A tryptophan, with a phenylalanine right beside it, lies in the site where a small helical binder meets Vsr, a DNA mismatch endonuclease from Pseudomonadota. Here a script mutates that 69-residue minibinder one position at a time, always starting from the best design so far, the incumbent. Every structure and outcome comes from a computer prediction of the complex, and none is measured.

The target sequence: MADTVSKETRSRIMAAVRGRNTQPELSLRSYLHRAGFRYRLHDKKLPGRPDLVFPKYGAVIFVNGCFWHGHDCTRFSWPKTREAFWCEKILGNKNRDARNHMELLLAGWRVAIVWGCSLQGKTSLGIDTVASECVRWLGSTEQTLSIFGSGTRAGGR

The starting binder: NEEEEKKARVIDELVDRFGENYDNLPSELQDEFLSLKHAGDEKAIDQFMFDVLDVIDPKFSKRERRRLQ

This is the structural model for those sequences.
């Protein structure tokens, strides 16, 4: 069994992962904190353990990776191997997400989803744009928000 | 058989643990994973997930690699 992972590939993985706390979720958190918003992280008592919880605003924000949550955008595609296995994993995640969001809404929480495609890659809107929309929404009475990258389906979620 | 079932359980756990961290991977690594999925090479996909977990959850990764031996 040949090891096809090059030293360069492994070093790149190690370097990228060492910086993981500077990733999209952390960037959003930092922006909102500097803008004066205070939040709790990953509240285990709430359905789905939302990434950011804003009790003052009765709101939660999920930062979702597009592949893992099956977002219909350019960053998602079905794997070409183990298709049944991946279908079960991804659809299970989507169903759990829907259930958790419904439970939060029924409990009086407002729910936002920030999709990874809005924060990373060629479809990124940039942190300033995403964070500004979160700020606007937090100050509103809108029950839900979905922020996704450029080039996703029009009127999409 | 028993060996195939054990491998399936290890892969299932590997995917779950990798997925728990996927949202926080930088776009470069997410794009690499996407590329591997398009290529359809199961061994390369598994190796990539292990390589990432070796860094972010080394105790888990070492345990699961041992179960495959």
């Amino acid at each position: 069994m040949a090891d096809t992972v090059s030293k360069e590939t492994r070093s790149r993985i190690m370097a990228a992962v060492r910086g993981r706390n500077t990733q999209p979720e952390l960037s959003l958190r930092s922006y909102l904190h500097r803008a004066g918003f205070r939040y709790r992280l990953h509240d285990k008592k709430l359905p789905g353990r939302p990434d950011l919880v804003f009790p003052k605003y009765g709101a939660v924000i999920f930062v979702n990776g597009c592949f893992w949550h099956g977002h219909d955008c350019t960053r998602f595609s079905w794997p070409k191997t183990r298709e049944a296995f991946w279908c079960e994993k991804i659809l299970g995640n989507k169903n759990r997400d829907a259930r958790n969001h419904m439970e939060l809404l029924l409990a009086g929480w407002r729910v936002a989803i920030v999709w990874g495609c809005s924060l990373q890659g060629k479809t990124s809107l940039g942190i300033d744009t995403v964070a500004s929309e979160c700020v606007r929404w937090l100050g509103s009475t809108e029950q839900t928000l979905s922020i996704f990258g450029s080039g996703t389906r029009a009127g999409g979620r | 058989n028993e060996e195939e079932e054990k491998k399936a359980r290890v892969i299932d756990e590997l995917v779950d643990r990798f997925g728990e961290n996927y949202d926080n991977l930088p776009s470069e690594l997410q794009d690499e994973f996407l590329s591997l999925k398009h290529a359809g090479d199961e061994k390369a996909i598994d190796q990539f997930m292990f390589d990432v977990l070796d860094v972010i959850d080394p105790k888990f990764s070492k345990r699961e690699r041992r179960r495959l031996q």

The first mutant changes the binder's histidine 38 to arginine, and with it in place, predicted binding stays level. In helix 2, the histidine hydrogen-bonds to the target's Ser77, whereas arginine only grazes the target's Lys80. That hydrogen bond seems dispensable. A tie leaves the incumbent in place, so the starting design stays.

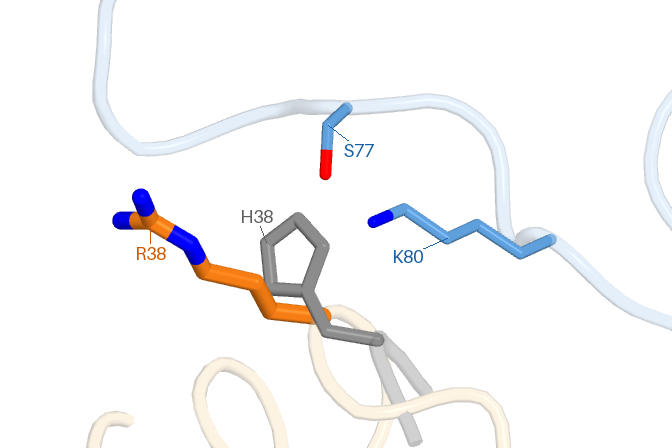
Histidine 38 to arginine, with the old side chain in gray, the new one in orange, and the target's Ser77 and Lys80 in blue. In every panel, a dashed line is a polar contact in that particular model; the text goes by what most predictions agree on, which may be fewer bonds.

When glutamate 42 goes to serine, the binder's modelled grip holds steady. This helix 3 glutamate rests against the target's Thr81 and Arg82 and forms a salt bridge with the arginine. Serine still touches Thr81 and hydrogen-bonds to Arg82, which may make up for the lost charge pair.

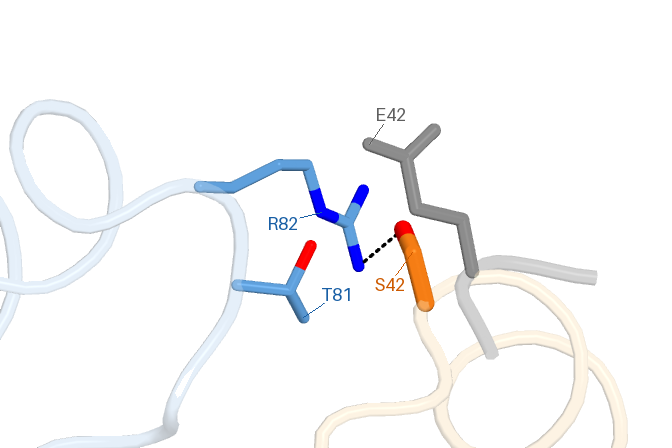
Glutamate 42 to serine, beside the target's Thr81 and Arg82.

Predicted affinity after changing proline 26 to lysine turns out lower. The proline sits in the loop between the binder's first two helices, against the target's Ala16. Lysine keeps that contact and adds hydrogen bonds to the target's backbone at Ala15 and Ala16, but binder Asp23 lets go of target Asn64 and His69, and binder Val15 leaves target Lys89. Proline's rigid ring may help position the neighboring helix, a service that new hydrogen bonds would not replace.

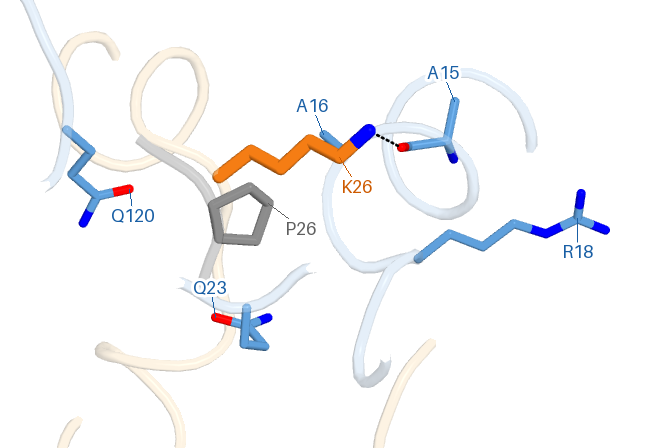
Proline 26 to lysine, with the target's Ala15, Ala16, Arg18, Gln23 and Gln120.

With glutamate 32 changed to lysine, predicted binding falls sharply. The glutamate, in helix 2, makes a salt bridge with the target's Arg12. The mutant cannot be placed reliably on the target, so its contacts are unknown, but the likely trouble is a positive charge facing another where there used to be an attraction.

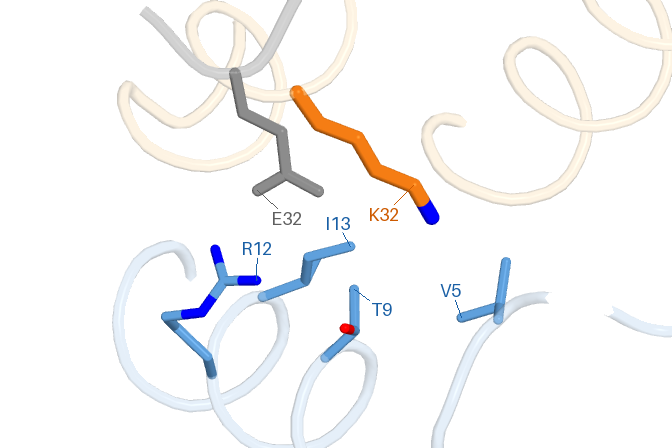
Glutamate 32 to lysine, overlaid on the incumbent's pose near the target's Val5, Thr9, Arg12 and Ile13.

Change lysine 37 to methionine, and the binder's hold is predicted to tighten. In helix 2, the lysine lies against the target's Phe67 and Pro79, and its backbone hydrogen-bonds to that of target Lys80. Methionine loses the hydrogen bond but keeps both packing partners and also reaches the target's Trp86. A flexible, uncharged side chain probably suits this nonpolar cluster better than one with a charged tip. Nearby, binder Glu42 gains a hydrogen bond to target Thr81, while binder His38 loses its bond to Ser77. This mutant becomes the incumbent.

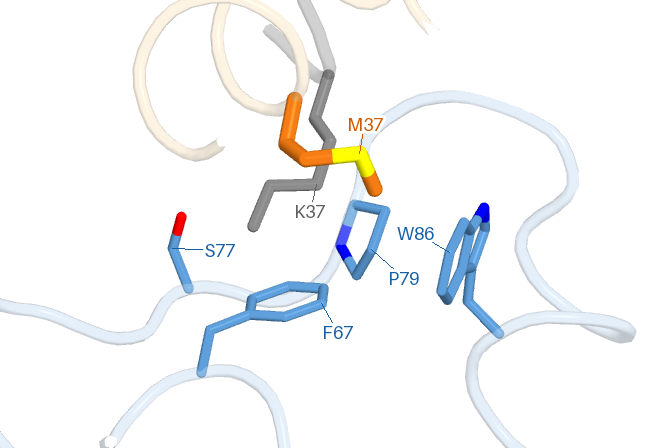
Lysine 37 to methionine, among the target's Phe67, Ser77, Pro79 and Trp86.

Computed affinity following aspartate 12 to serine is unchanged. Both side chains lean from helix 1 onto the target's Phe85, and a salt bridge to the target's Lys89 becomes a hydrogen bond. As at binder position 42, a small polar residue appears able to stand in for an acid.

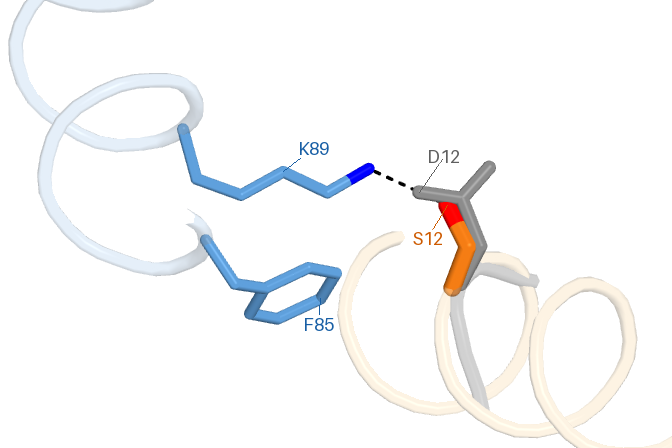
Aspartate 12 to serine, next to the target's Phe85 and Lys89.

With aspartate 23 mutated to tyrosine, modelled binding stays level. This helix 1 aspartate touches the target's Asn64 and hydrogen-bonds to its His69 and the backbone of its Gly65. Tyrosine trades all that for packing and a hydrogen bond with target Glu25, while binder Gln30 picks up a bond to target Arg75. The exchange looks roughly even, and the aspartate stays.

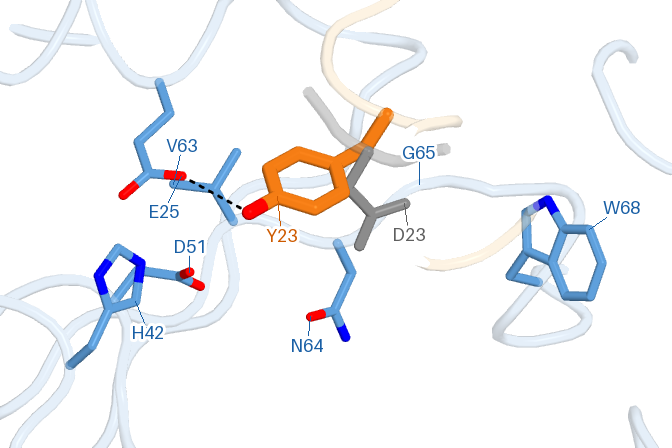
Aspartate 23 to tyrosine, with target residues including Glu25, Val63, Asn64 and Gly65.

When leucine 29 goes to methionine, the binder's grip is expected to hold. Leucine, in helix 2, contacts the target's Ile13 and Ala16, while methionine keeps only Ile13. Contacts shuffle elsewhere: binder Asp23 loses its hydrogen bonds, for instance, as binder Gln30 and Met37 gain new ones. The gains and losses may simply cancel.

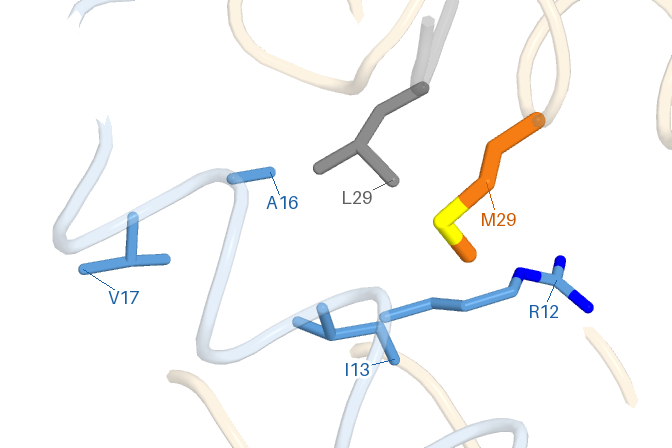
Leucine 29 to methionine, facing the target's Arg12, Ile13, Ala16 and Val17.

Predicted affinity after isoleucine 56 to alanine comes out about the same. The isoleucine reaches from helix 3 to the target's Val17, whereas alanine makes no lasting contact, and the binder shifts its position. Either that hydrophobic contact contributes little or the shift compensates for it.

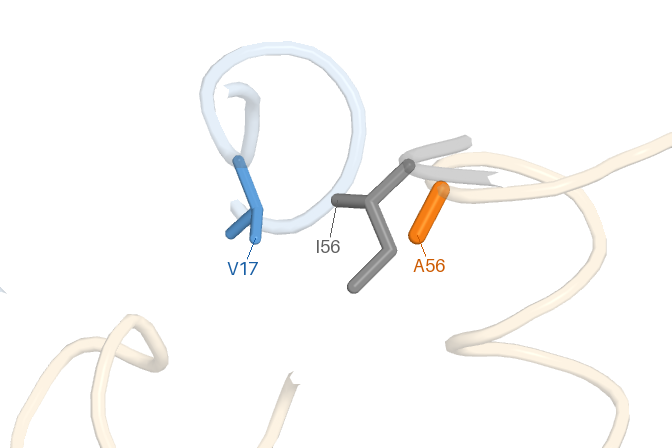
Isoleucine 56 to alanine, near the target's Val17.

With lysine 43 changed to valine, computed binding again stays level. Neither residue makes a consistent contact with the target from this spot in helix 3, so there is probably little at the interface to gain or lose.

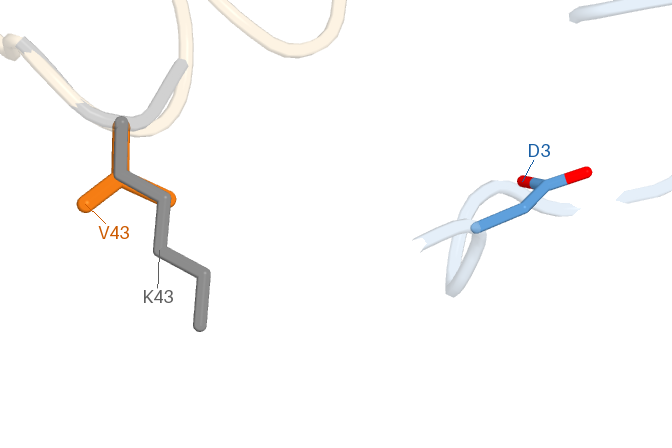
Lysine 43 to valine, shown with the target's Asp3.

Mutate leucine 34 to isoleucine, and the predicted hold neither tightens nor loosens. The helix 2 leucine touches the target's Phe67 and Arg75, and its differently branched isomer touches only Arg75. Binder Phe33 and Met37 also lie against Phe67, which may be why the loss is tolerated.

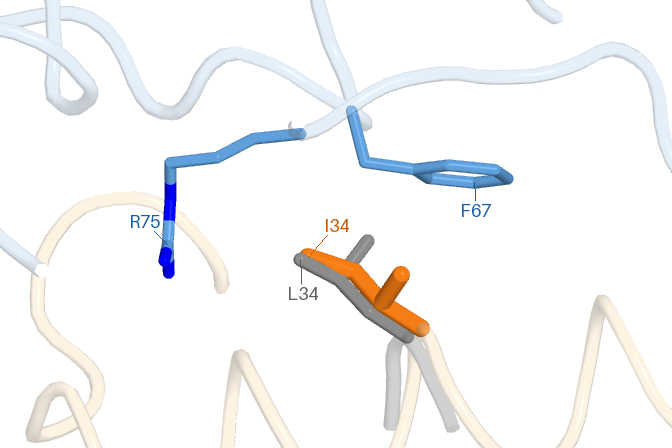
Leucine 34 to isoleucine, beside the target's Phe67 and Arg75.

Modelled affinity following aspartate 23 to asparagine turns out higher. Asparagine keeps the hydrogen bond to the target's Gly65 backbone, gives up Asn64 and His69, and adds a bond to the target's backbone at Val63. Removing the charge is unlikely to be the whole explanation, since tyrosine does that too without benefit. More plausibly, a compact amide that can both donate and accept hydrogen bonds suits this stretch of backbone. Asn23 joins Met37 in the incumbent.

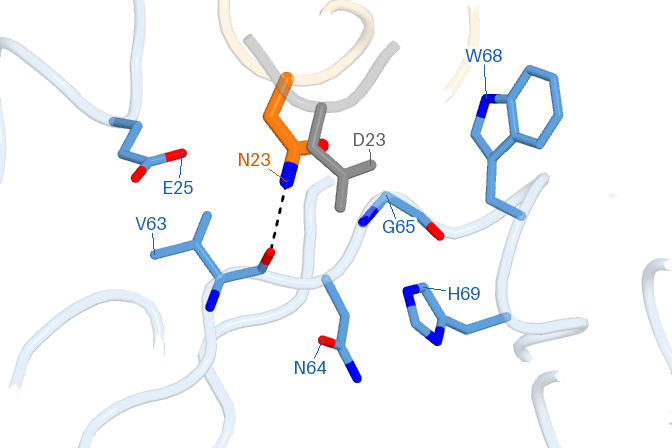
Aspartate 23 to asparagine, with the target's Glu25, Val63, Asn64, Gly65, Trp68 and His69.

With tyrosine 22 changed to phenylalanine, predicted binding stays level. Either ring rests on the target's Trp68 from helix 1, suggesting that the tyrosine's hydroxyl adds little.

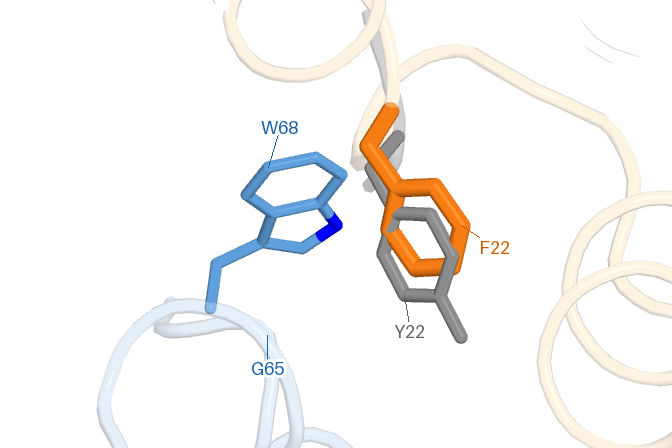
Tyrosine 22 to phenylalanine, by the target's Gly65 and Trp68.

When isoleucine 11 goes to valine, the computed grip holds. Valine is one carbon smaller but still reaches from helix 1 to the target's Arg82, so the extra bulk appears unnecessary.

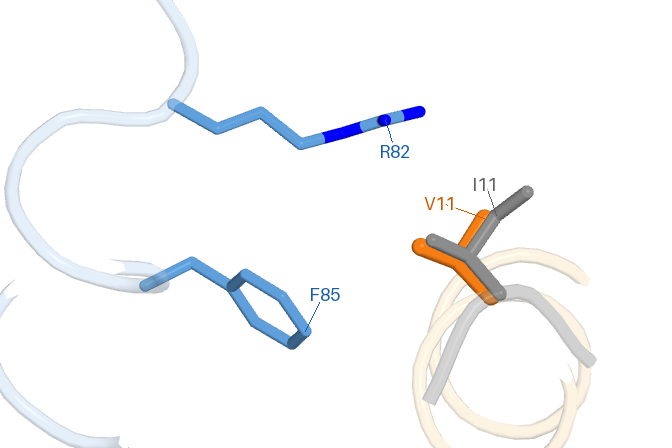
Isoleucine 11 to valine, near the target's Arg82 and Phe85.

Predicted affinity after valine 15 to tyrosine is far lower. This helix 1 valine nestles among the target's Trp68, Phe85 and Trp86. Tyrosine keeps the latter two and hydrogen-bonds to target Arg82, but loses Trp68. The aromatic cluster probably fits a small hydrophobic side chain much better than a long ring with a polar tip.

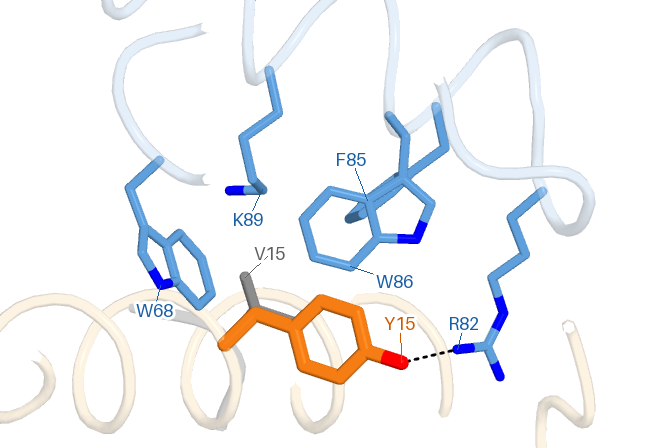
Valine 15 to tyrosine, among the target's Trp68, Arg82, Phe85, Trp86 and Lys89.

With glycine 40 mutated to asparagine, modelled binding falls steeply. The glycine, in the loop between helices 2 and 3, only brushes the target's Thr81, and the mutant yields no trustworthy arrangement of the complex. Contacts alone do not explain the drop. The turn may need backbone angles that glycine adopts most easily, or may lack room for a side chain.

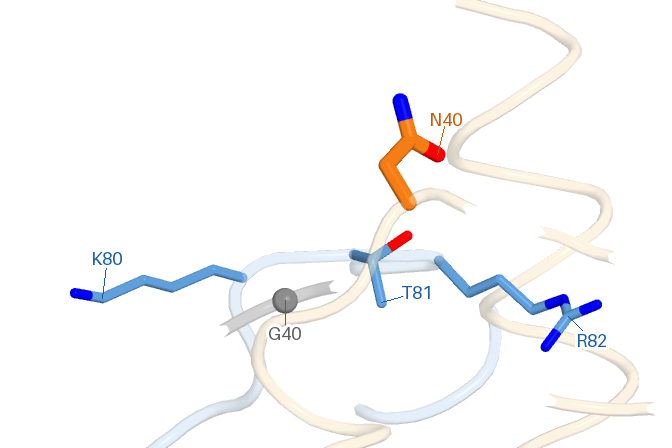
Glycine 40 to asparagine, overlaid on the incumbent's pose beside the target's Lys80, Thr81 and Arg82.

Change tyrosine 22 to tryptophan, and the binder's hold is expected to tighten. The partner is still the target's Trp68. Since phenylalanine makes no predicted difference here, the benefit may come from tryptophan's broader ring system, though other contacts move too. Binder Asn23 swaps its bond to target Gly65 for one to Glu25, and binder Asp51 meets target Val5. The target's Arg10 loses both a salt bridge with binder Asp54 and a like-charged neighbor in binder Arg65. The mutation is kept.

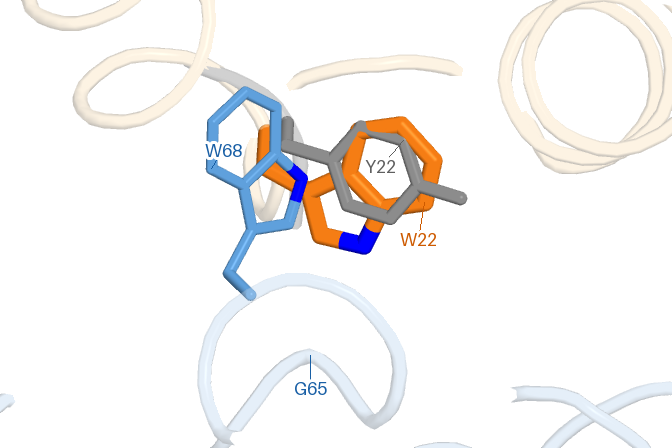
Tyrosine 22 to tryptophan, by the target's Gly65 and Trp68.

Computed affinity following phenylalanine 33 to tyrosine turns out much lower. The phenylalanine presses from helix 2 against the target's Phe67 and Trp68, while the mutant has no dependable docked position. The only addition is a hydroxyl, which probably finds neither space nor a hydrogen-bonding partner among those rings.

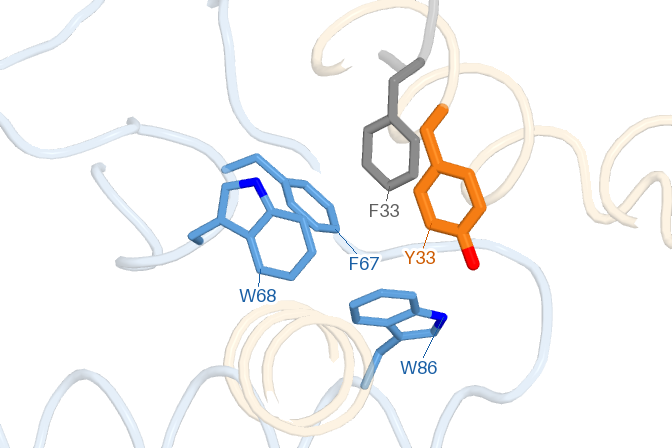
Phenylalanine 33 to tyrosine, overlaid on the incumbent's pose with the target's Phe67, Trp68 and Trp86.

The best design therefore carries lysine 37 to methionine, aspartate 23 to asparagine and tyrosine 22 to tryptophan. It is predicted to bind far better than the starting binder, and its interface is modelled with confidence.

Its sequence: NEEEEKKARVIDELVDRFGENWNNLPSELQDEFLSLMHAGDEKAIDQFMFDVLDVIDPKFSKRERRRLQ

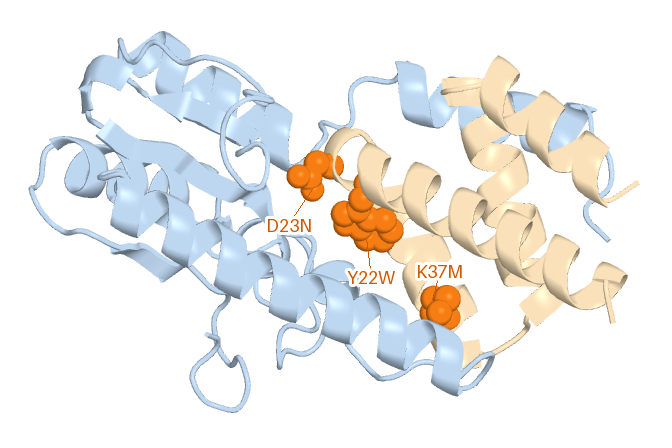
The whole final complex, with the target in pale blue, the binder in pale orange, and the side chains that differ from the start as orange spheres.

The predictions favor a binder that fits closely around the target's aromatic residues, Phe67, Trp68, Phe85 and Trp86. On the binder, that means a small hydrophobic side chain at 15, a broad aromatic at 22, a ring without a hydroxyl at 33 and a flexible nonpolar chain at 37. Around this core, they favor a compact neutral amide at 23 to meet the target's backbone, and an acid at 32 facing the target's Arg12.

Binder positions 11, 12, 29, 34, 38, 42, 43 and 56 each tolerate the one substitution tried, even when it costs a salt bridge or a packing contact. The changes to avoid, by these predictions, are reversing the charge at 32, putting tyrosine at 15 or 33, and replacing the loop residues Pro26 and Gly40, which touch the target only modestly but may hold the binder's helices where they need to be.